# Mutating a minibinder against a GxxExxY protein

The target is a GxxExxY protein from Flavobacteriaceae.

Target sequence: MDDLIYKDALEFEFNENNIHYEREKEYSVNYKNSILKHKFYADFIIHDKIILEIKTVECFNNSHYNQCLNYLKISGNKLAILVNFNLTSLEYKRIVDTKK

Starting binder: MEEEEDSVFFKVPRSRLFKKGMSEEEIVKALEEELEKMQKAGKDLDDEEERDLKQIAKVIVNIFARKVVLEAEGGDEEEEALLRFLLRLRRRRR

Co-folded model of the target and the binder:
Amino acid sequence: MDDLIYKDALEFEFNENNIHYEREKEYSVNYKNSILKHKFYADFIIHDKIILEIKTVECFNNSHYNQCLNYLKISGNKLAILVNFNLTSLEYKRIVDTKK
Amino acid sequence: MEEEEDSVFFKVPRSRLFKKGMSEEEIVKALEEELEKMQKAGKDLDDEEERDLKQIAKVIVNIFARKVVLEAEGGDEEEEALLRFLLRLRRRRR
Repeated sequence: MDDLIYKDALEFEFNENNIHYEREKEYSVNYKNSILKHKFYADFIIHDKIILEIKTVECFNNSHYNQCLNYLKISGNKLAILVNFNLTSLEYKRIVDTKK
Repeated sequence: MEEEEDSVFFKVPRSRLFKKGMSEEEIVKALEEELEKMQKAGKDLDDEEERDLKQIAKVIVNIFARKVVLEAEGGDEEEEALLRFLLRLRRRRR
């Protein structure tokens, strides 16, 4: 629940600035020529190129990082932004998959 | 080997910004300056990619600055709920 207001605010701002985006973008995983049942949902994809993930946690951890890297590999995109709207601070990280 | 993270990280305590009497615009400007310094440490992005990242970062910074200002005016959980409502209302007004 806590992150829904920030996602709504982002959507408002994206529309105000004429920024193309999709919210809750679904990604599928291929394994041995099969599409796995479990799907992954990115909070936003922006300009069809940049994945944006929103958290409202006390601090980032490696699990948050690794999940973003996995999204990049699954989607084929190069760039992700991981943002934490903490009650006491803003945390912002840019993640680049340089293997692509 | 670490691959591949090109991380721009920054953390700004909201209570410090309010206690110094900064306006929303001053908070946005300060955050943008920090982000720009950190983006220079990044690598291997073309001009379009950098432009797009700056555009998104500005949106994020504006939301955070608004949050800081509105929470400083009240400071409890009811104020946070009102902030969420006011963000939606101000979208329709000026």

All structures and binding outcomes here are computed predictions, not measurements.

## Trial 1

Q: Binder V12 only grazes the target, I60 sits against target V83, F85, L90 and Y92, and F64 meets target F85, S89 and L90. Is V12A+I60E+F64I predicted to sacrifice binding strength?

A: Yes, predicted strength falls sharply, and the starting binder remains the working design. The variant cannot be placed reliably on the target. Putting charged E60 in a hydrophobic patch is a likely cause, though the other mutations may contribute.

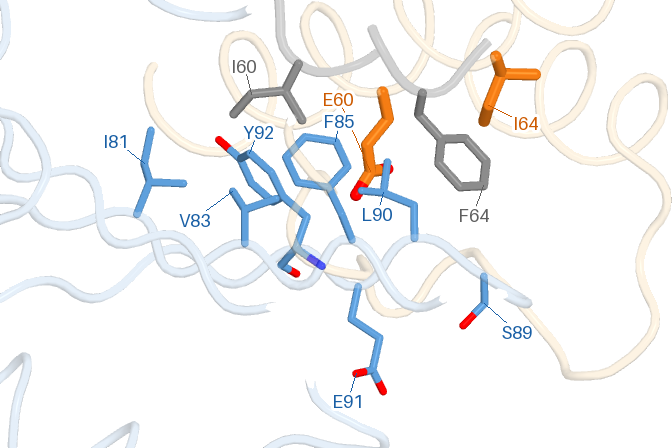
I60E+F64I laid onto the earlier pose near target V83, F85 and L90, with old side chains gray, new ones orange and target residues blue. Each close-up shows one of several predicted models, with close polar atoms joined by dashes; the discussion ignores those that don't recur across predictions.

## Trial 2

Q: Binder S7 brushes target Y65 and R94, and A57 rests on target Y92. Does S7M+A57I undermine what the working design does well?

A: No, it is predicted to keep pace, but is not adopted. M7 only skims target K93, and I57 still meets target Y92, while binder I60 loses that contact. The added bulk seems tolerated without finding anything useful to grip.

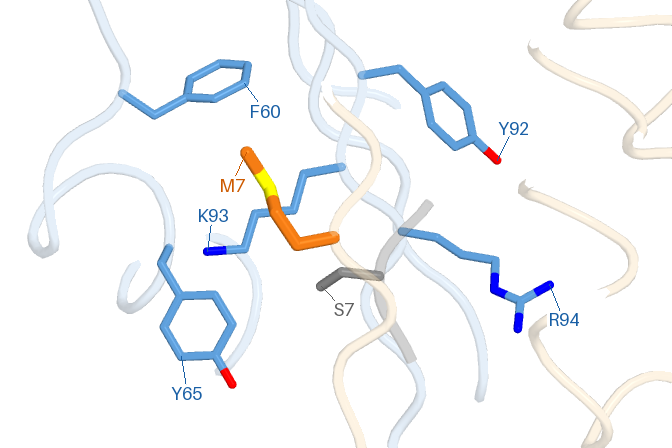
S7M near target Y65, K93 and R94.

## Trial 3

Q: Binder S7 makes only glancing contacts, whereas I63 lies against target A9, L10, E13 and F85. Might S7V+I63L make a weaker binder in the predictions?

A: Not weaker, just equivalent as modelled, so the working design stays. V7 reaches target Y65, K93 and I95, while L63 gives up target E13. Gains and losses may cancel.

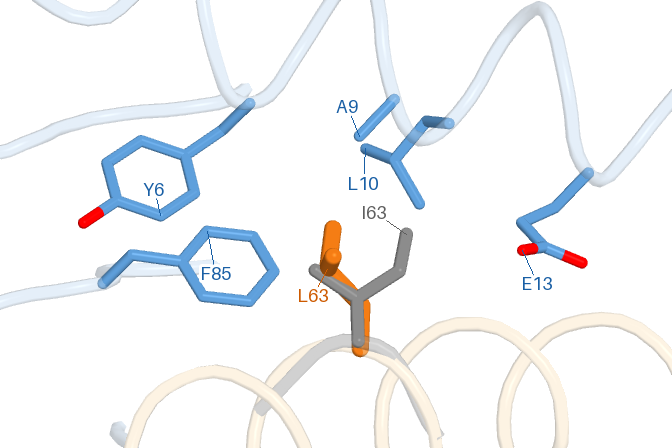
I63L beside target A9, L10, E13 and F85.

## Trial 4

Q: Binder F64 covers target F85, S89 and L90. Binder K67 touches target Y6 and hydrogen-bonds to the backbone of target N86 and L87; binder R84 has no lasting contact. Does F64Y+K67M+R84V improve predicted binding?

A: No, predicted binding stays about the same, and nothing is kept. Y64 adds hydrogen bonds to the backbone of target N86 and L90. M67 retains target Y6 but loses lysine's hydrogen bonds, so one set of polar contacts may simply replace another.

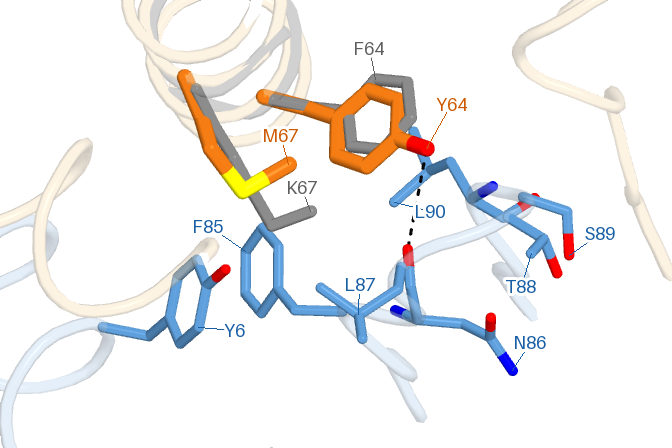
F64Y+K67M among target Y6, F85, N86 and L90.

## Trial 5

Q: Binder F9 lies on target E91 and K93, K67 engages target Y6, N86 and L87, and binder R92 has no stable partner. Would F9Q+K67F+R92E be a stronger or a weaker candidate?

A: Stronger, the prediction suggests, and it becomes the working design. Q9 keeps target E91, F67 lies against target I5 and Y6, and E92 reaches target F12. The pose shifts, and the binder's N-terminus gains backbone hydrogen bonds to target V96 and T98. Phenylalanine plausibly suits the hydrophobic helix surface, and glutamine its charged surroundings, but no mutation can be credited alone.

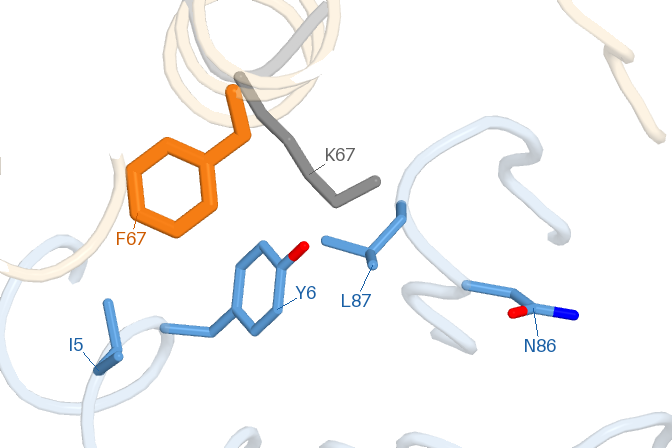
K67F near target I5, Y6, N86 and L87.

## Trial 6

Q: Binder E5 touches target Y65 and forms a salt bridge with target K93. Binder K43 grazes target R94, and L53 nestles among target I50, L79, I81 and R94. Is E5D+K43E+L53F worth making?

A: Probably not; binding is predicted to fall, and the variant is dropped. D5 and E43 keep their predecessors' contacts, but F53 exchanges target I50 and L79 for Y92. A rigid ring may fit this largely aliphatic patch less well than leucine.

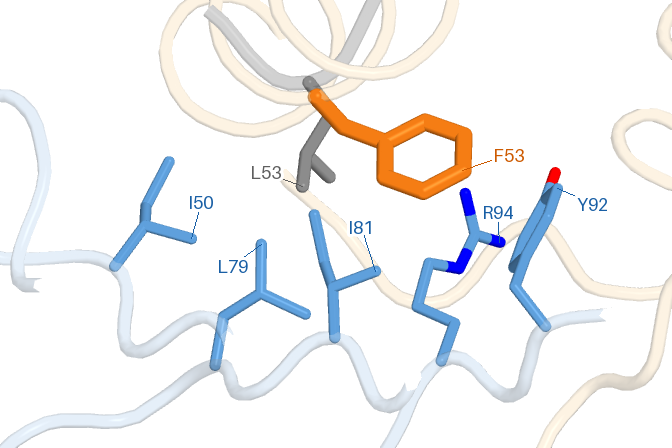
L53F among target I50, L79, I81 and Y92.

## Trial 7

Q: Binder F64 now contacts target F85, T88, S89 and L90, while binder E78 makes no steady contact. Does F64R+E78L sacrifice predicted binding strength?

A: Yes, computed strength is sacrificed, so the working design stands. R64 retains target F85 and L90 and hydrogen-bonds to the backbone of target N86 and L87. Those bonds may not repay the cost of replacing an aromatic ring with a charge beside hydrophobic residues.

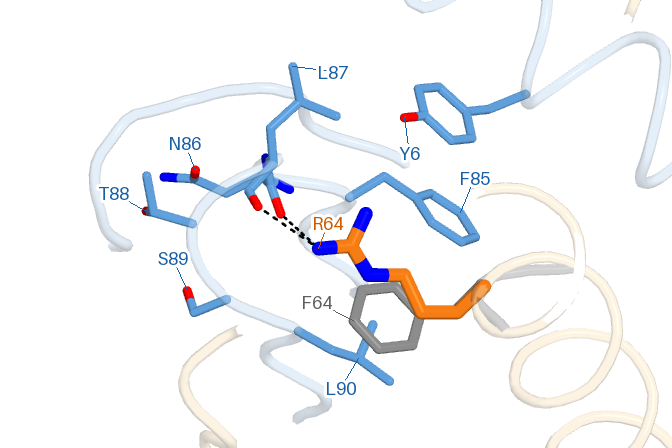
F64R beside target F85, N86, L87 and L90.

## Trial 8

Q: Binder Q39 skims target R94, and I60 presses on target V83, F85, L90 and Y92. Does Q39R+I60A undermine the working design?

A: Yes, it is predicted to undermine binding and is set aside. R39 remains peripheral, while A60 only brushes target V83 and F85. Alanine is probably too short to fill this hydrophobic site.

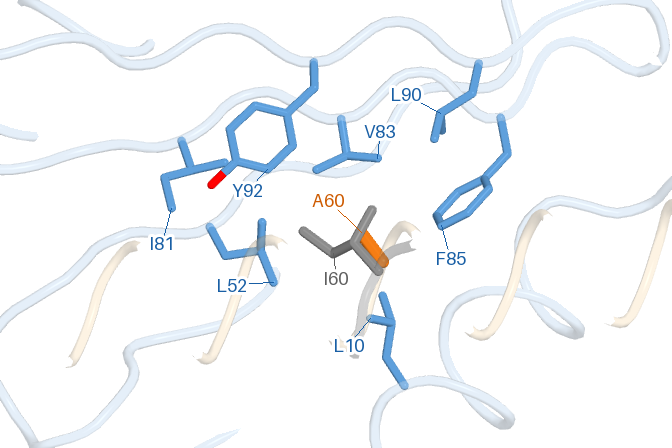
I60A facing target V83, F85, L90 and Y92.

## Trial 9

Q: Binder L53 contacts target I50, L79, I81 and R94, and V68 lightly touches target L87. Might L53W+V68M weaken predicted binding?

A: Yes, it is modelled as a weaker binder and is not kept. W53 hydrogen-bonds to target Y92 but, like phenylalanine, loses target I50 and L79. M68 finds no lasting partner. The repeated pattern suggests that aromatic bulk fits poorly at binder position 53.

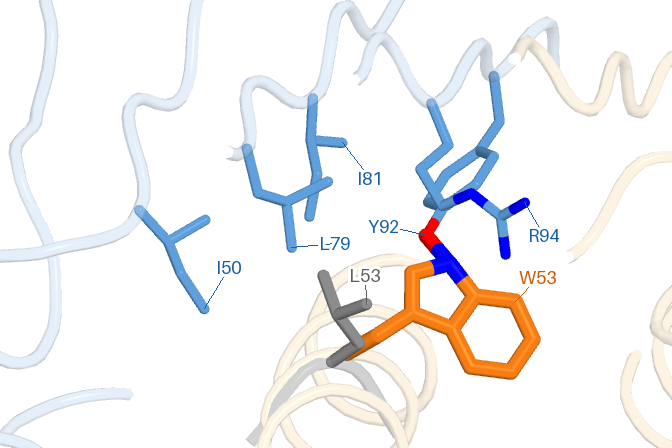
L53W near target I50, L79, I81 and Y92.

## Trial 10

Q: Binder A57 touches target Y92, and L89, in the binder's last helix, rests on target A9 and F12. Does A57V+L89A raise predicted binding?

A: No, it is predicted to bind worse and is discarded. V57 keeps target Y92, whereas A89 loses both partners. Since isoleucine was tolerated at position 57 in trial 2, shortening L89 is the likelier cause, although the pose has since shifted.

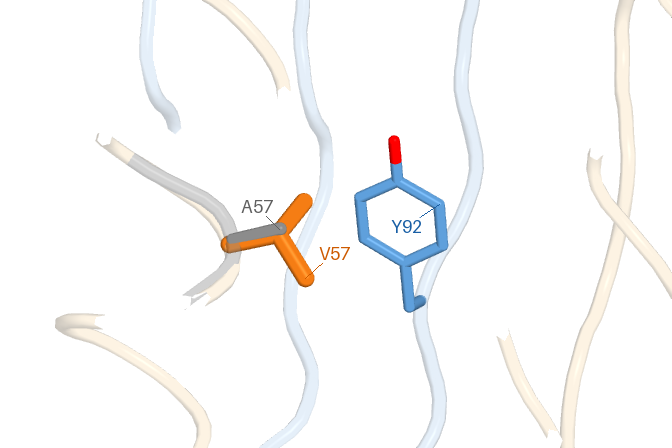
A57V beside target Y92.

## Trial 11

Q: Binder E5 meets target Y65 and pairs with the charge of target K93, while I56 contacts target I46, I50 and I81. Would E5V+I56V be a stronger or a weaker candidate?

A: Stronger, by prediction, and it becomes the working design. V5 trades the old contacts for target L69, and V56 keeps target I46 and I81. Binder E4 and D6 gain backbone hydrogen bonds to target T98 and V96, respectively. Valine favors strands and may help this pairing, but the two mutations' effects cannot be separated.

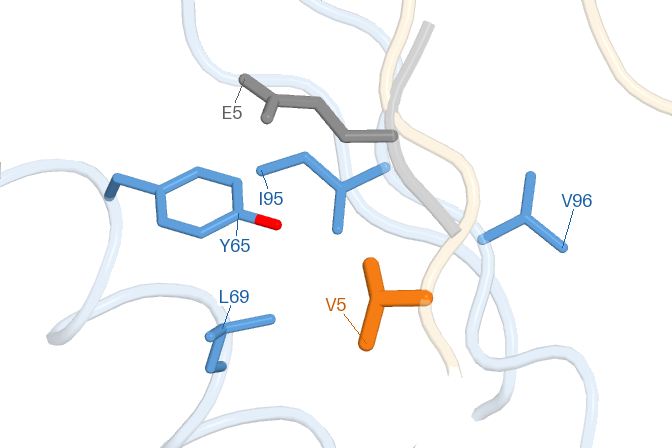
E5V near target Y65, L69 and V96, with the earlier binder laid onto the variant's pose.

## Trial 12

Q: Binder V5 sits on target L69, V8 lies against target R94 and pairs with its backbone, and binder L86 has no regular contact. Is V5I+V8E+L86R worthwhile?

A: Probably not; binding is expected to drop, so the working design stays. I5 adds target D97, E8 keeps the backbone pairing, and R86 grazes target I5. Binder D6, M38 and K43 all lose interactions with target R94, perhaps because E8 disturbs that arginine.

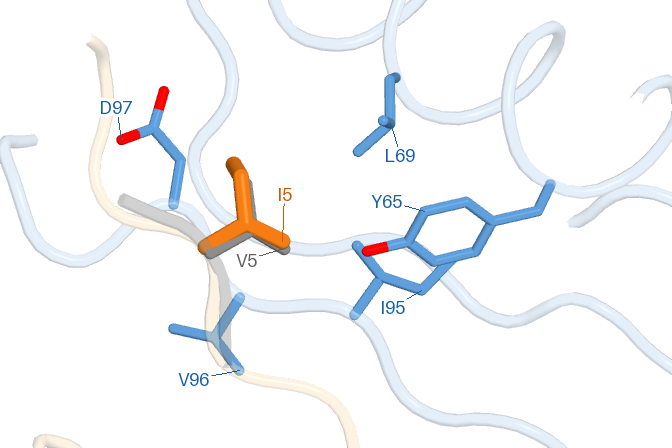
V5I near target L69, I95 and D97.

## Trial 13

Q: Binder A57 rests on target Y92, and I60 now meets target L52, V83, F85 and Y92. Is A57Y+I60M expected to sacrifice binding strength?

A: Yes, predicted strength is lost, and neither mutation is kept. Both new residues reach target I81, but M60 leaves target L52 and F85, and binder M38 loses target Y92 and R94. Bulky tyrosine may crowd its neighbors, and methionine may fit less snugly than isoleucine.

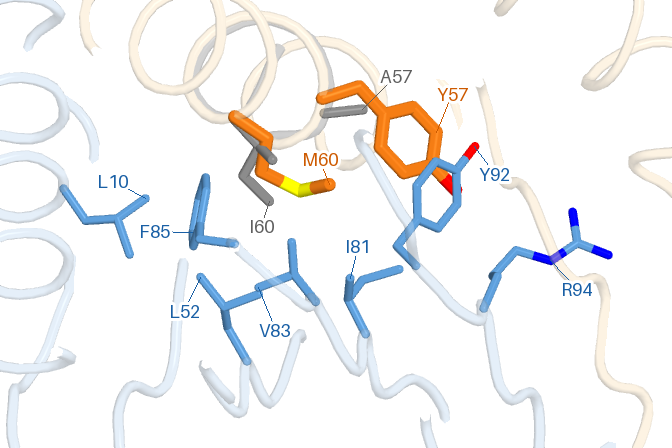
A57Y+I60M among target L52, I81, F85 and Y92.

## Trial 14

Q: Binder R14 pairs with the backbone of target T88, I63 touches target A9, L10 and E13, and F64 covers target F85, S89 and L90. Does R14Q+I63W+F64Y undermine the existing fit?

A: Yes, it undermines predicted binding and is left behind. Q14 preserves the pairing, and W63 adds target Y6 and F85. Y64 loses target S89 and lacks the hydrogen bonds it made in trial 4. Adjacent enlarged rings may compete for room, but the contacts give no clear explanation.

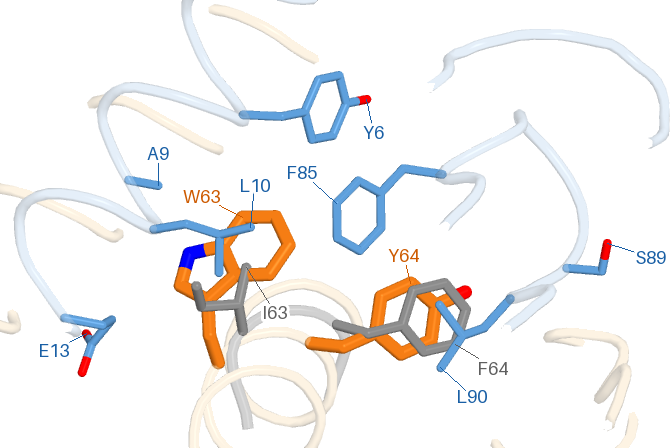
I63W+F64Y near target Y6, L10, F85 and L90.

## Trial 15

Q: Binder F10 lies on target L90 and Y92, pairing with the latter's backbone, and L53 touches target I50, L79 and I81. Might F10W+L53V give a weaker predicted binder?

A: Yes, a weaker one as computed, so it is not adopted. W10 keeps the same contacts, but V53 reaches only target L79, and binder D6 loses its salt bridge to target R94. Valine seems too short to span the patch.

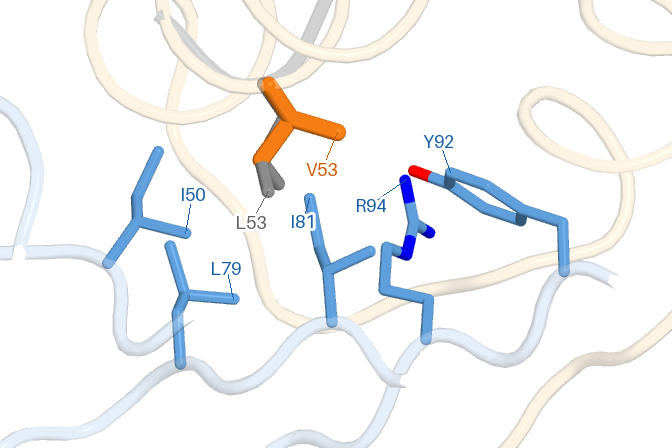
L53V facing target I50, L79 and I81.

## Trial 16

Q: Binder S7 rests on target Y65, while binder E50 and R84 have no consistent target partners. Does S7E+E50R+R84Q improve modelled binding?

A: No, modelled binding worsens, and the working design is unchanged. E7 gains a hydrogen bond to target Y65 and a salt bridge to target K93; binder R50 and Q84 stay unengaged. Binder D6 and K43 lose their bonds to target R94, which may outweigh those gains.

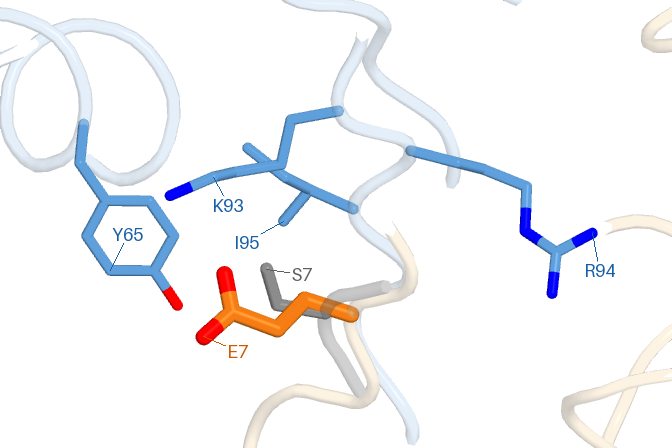
S7E beside target Y65, K93 and R94.

## Trial 17

Q: Binder V8 runs alongside target R94, and L53 spans target I50, L79 and I81. Would V8E+L53V be a stronger or a weaker candidate?

A: Weaker, the prediction indicates, and it is not carried forward. E8 forms a salt bridge with target R94 while binder D6 loses its own, and V53 again holds only target L79. Competition for the arginine and thinner hydrophobic packing could both contribute.

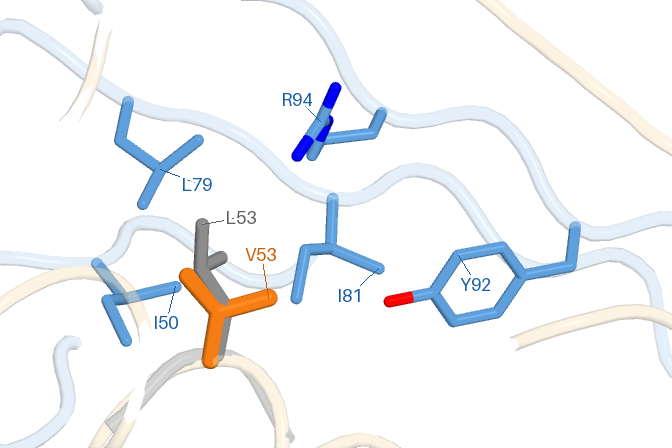
L53V with target I50, L79, I81 and R94.

## Trial 18

Q: Binder E4 makes backbone hydrogen bonds with target T98, Q55 touches target I19 and hydrogen-bonds to target H47, and I60 meets target L52, V83, F85 and Y92. Is E4L+Q55V+I60M worth trying?

A: Probably not; binding is predicted to fall steeply, and the variant is dropped. No dependable bound arrangement emerges, so its contacts are unknown. Valine cannot supply glutamine's side-chain hydrogen bond, and I60M also accompanied a loss in trial 13, but the cause remains uncertain.

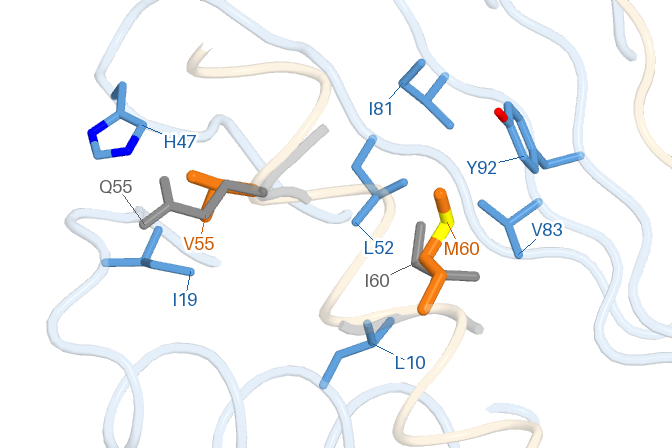
Q55V+I60M near target I19, H47, V83 and Y92.

## The resulting design

The best design overall comes from trial 11. It carries E5V+F9Q+I56V+K67F+R92E and is predicted to bind better than the start, with a confidently modelled interface.

Final sequence: MEEEVDSVQFKVPRSRLFKKGMSEEEIVKALEEELEKMQKAGKDLDDEEERDLKQVAKVIVNIFARFVVLEAEGGDEEEEALLRFLLRLRRERR

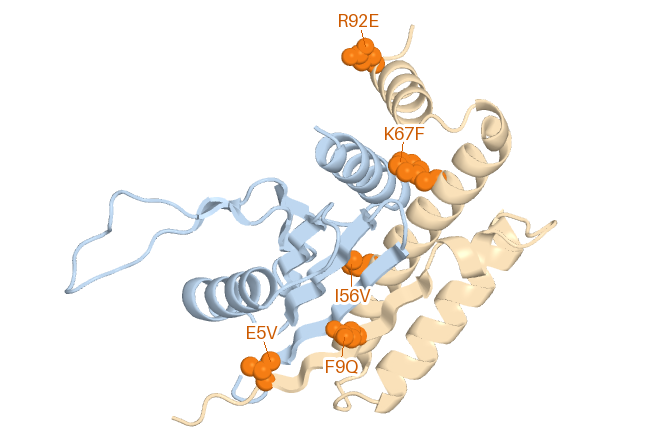
The whole final complex, with the target pale blue, the binder pale orange and side chains that differ from the start as orange spheres.

## What this target wants

Every trial combines mutations, so preferences at single positions are inferences.

The predictions favor a closely fitted hydrophobic face on the binder's third helix. Leucine at 53 spans target I50, L79 and I81; valine suffices at 56; and isoleucine at 60 fills the site formed by target L52, V83, F85 and Y92. Alanine is enough at 57, and isoleucine or leucine serves at 63. Phenylalanines suit 64, against target F85 and L90, and 67, against target I5 and Y6. At the polar rim, acidic binder residues 48, 49 and 52 pair with target K49 or K78, and binder Q55 bonds to target H47.

They also favor a binder strand paired along the backbone of target L90 to V96, with valine at binder position 5 against target L69, glutamine at 9 beside target K93, and binder D6 holding its salt bridge to target R94.

The predictions argue against shrinking binder position 53 or making it aromatic, replacing I60, putting a charge at 64, and adding large rings at 57 or 63. They also disfavor glutamate at 7 or 8, where each new salt bridge comes with the loss of an existing one.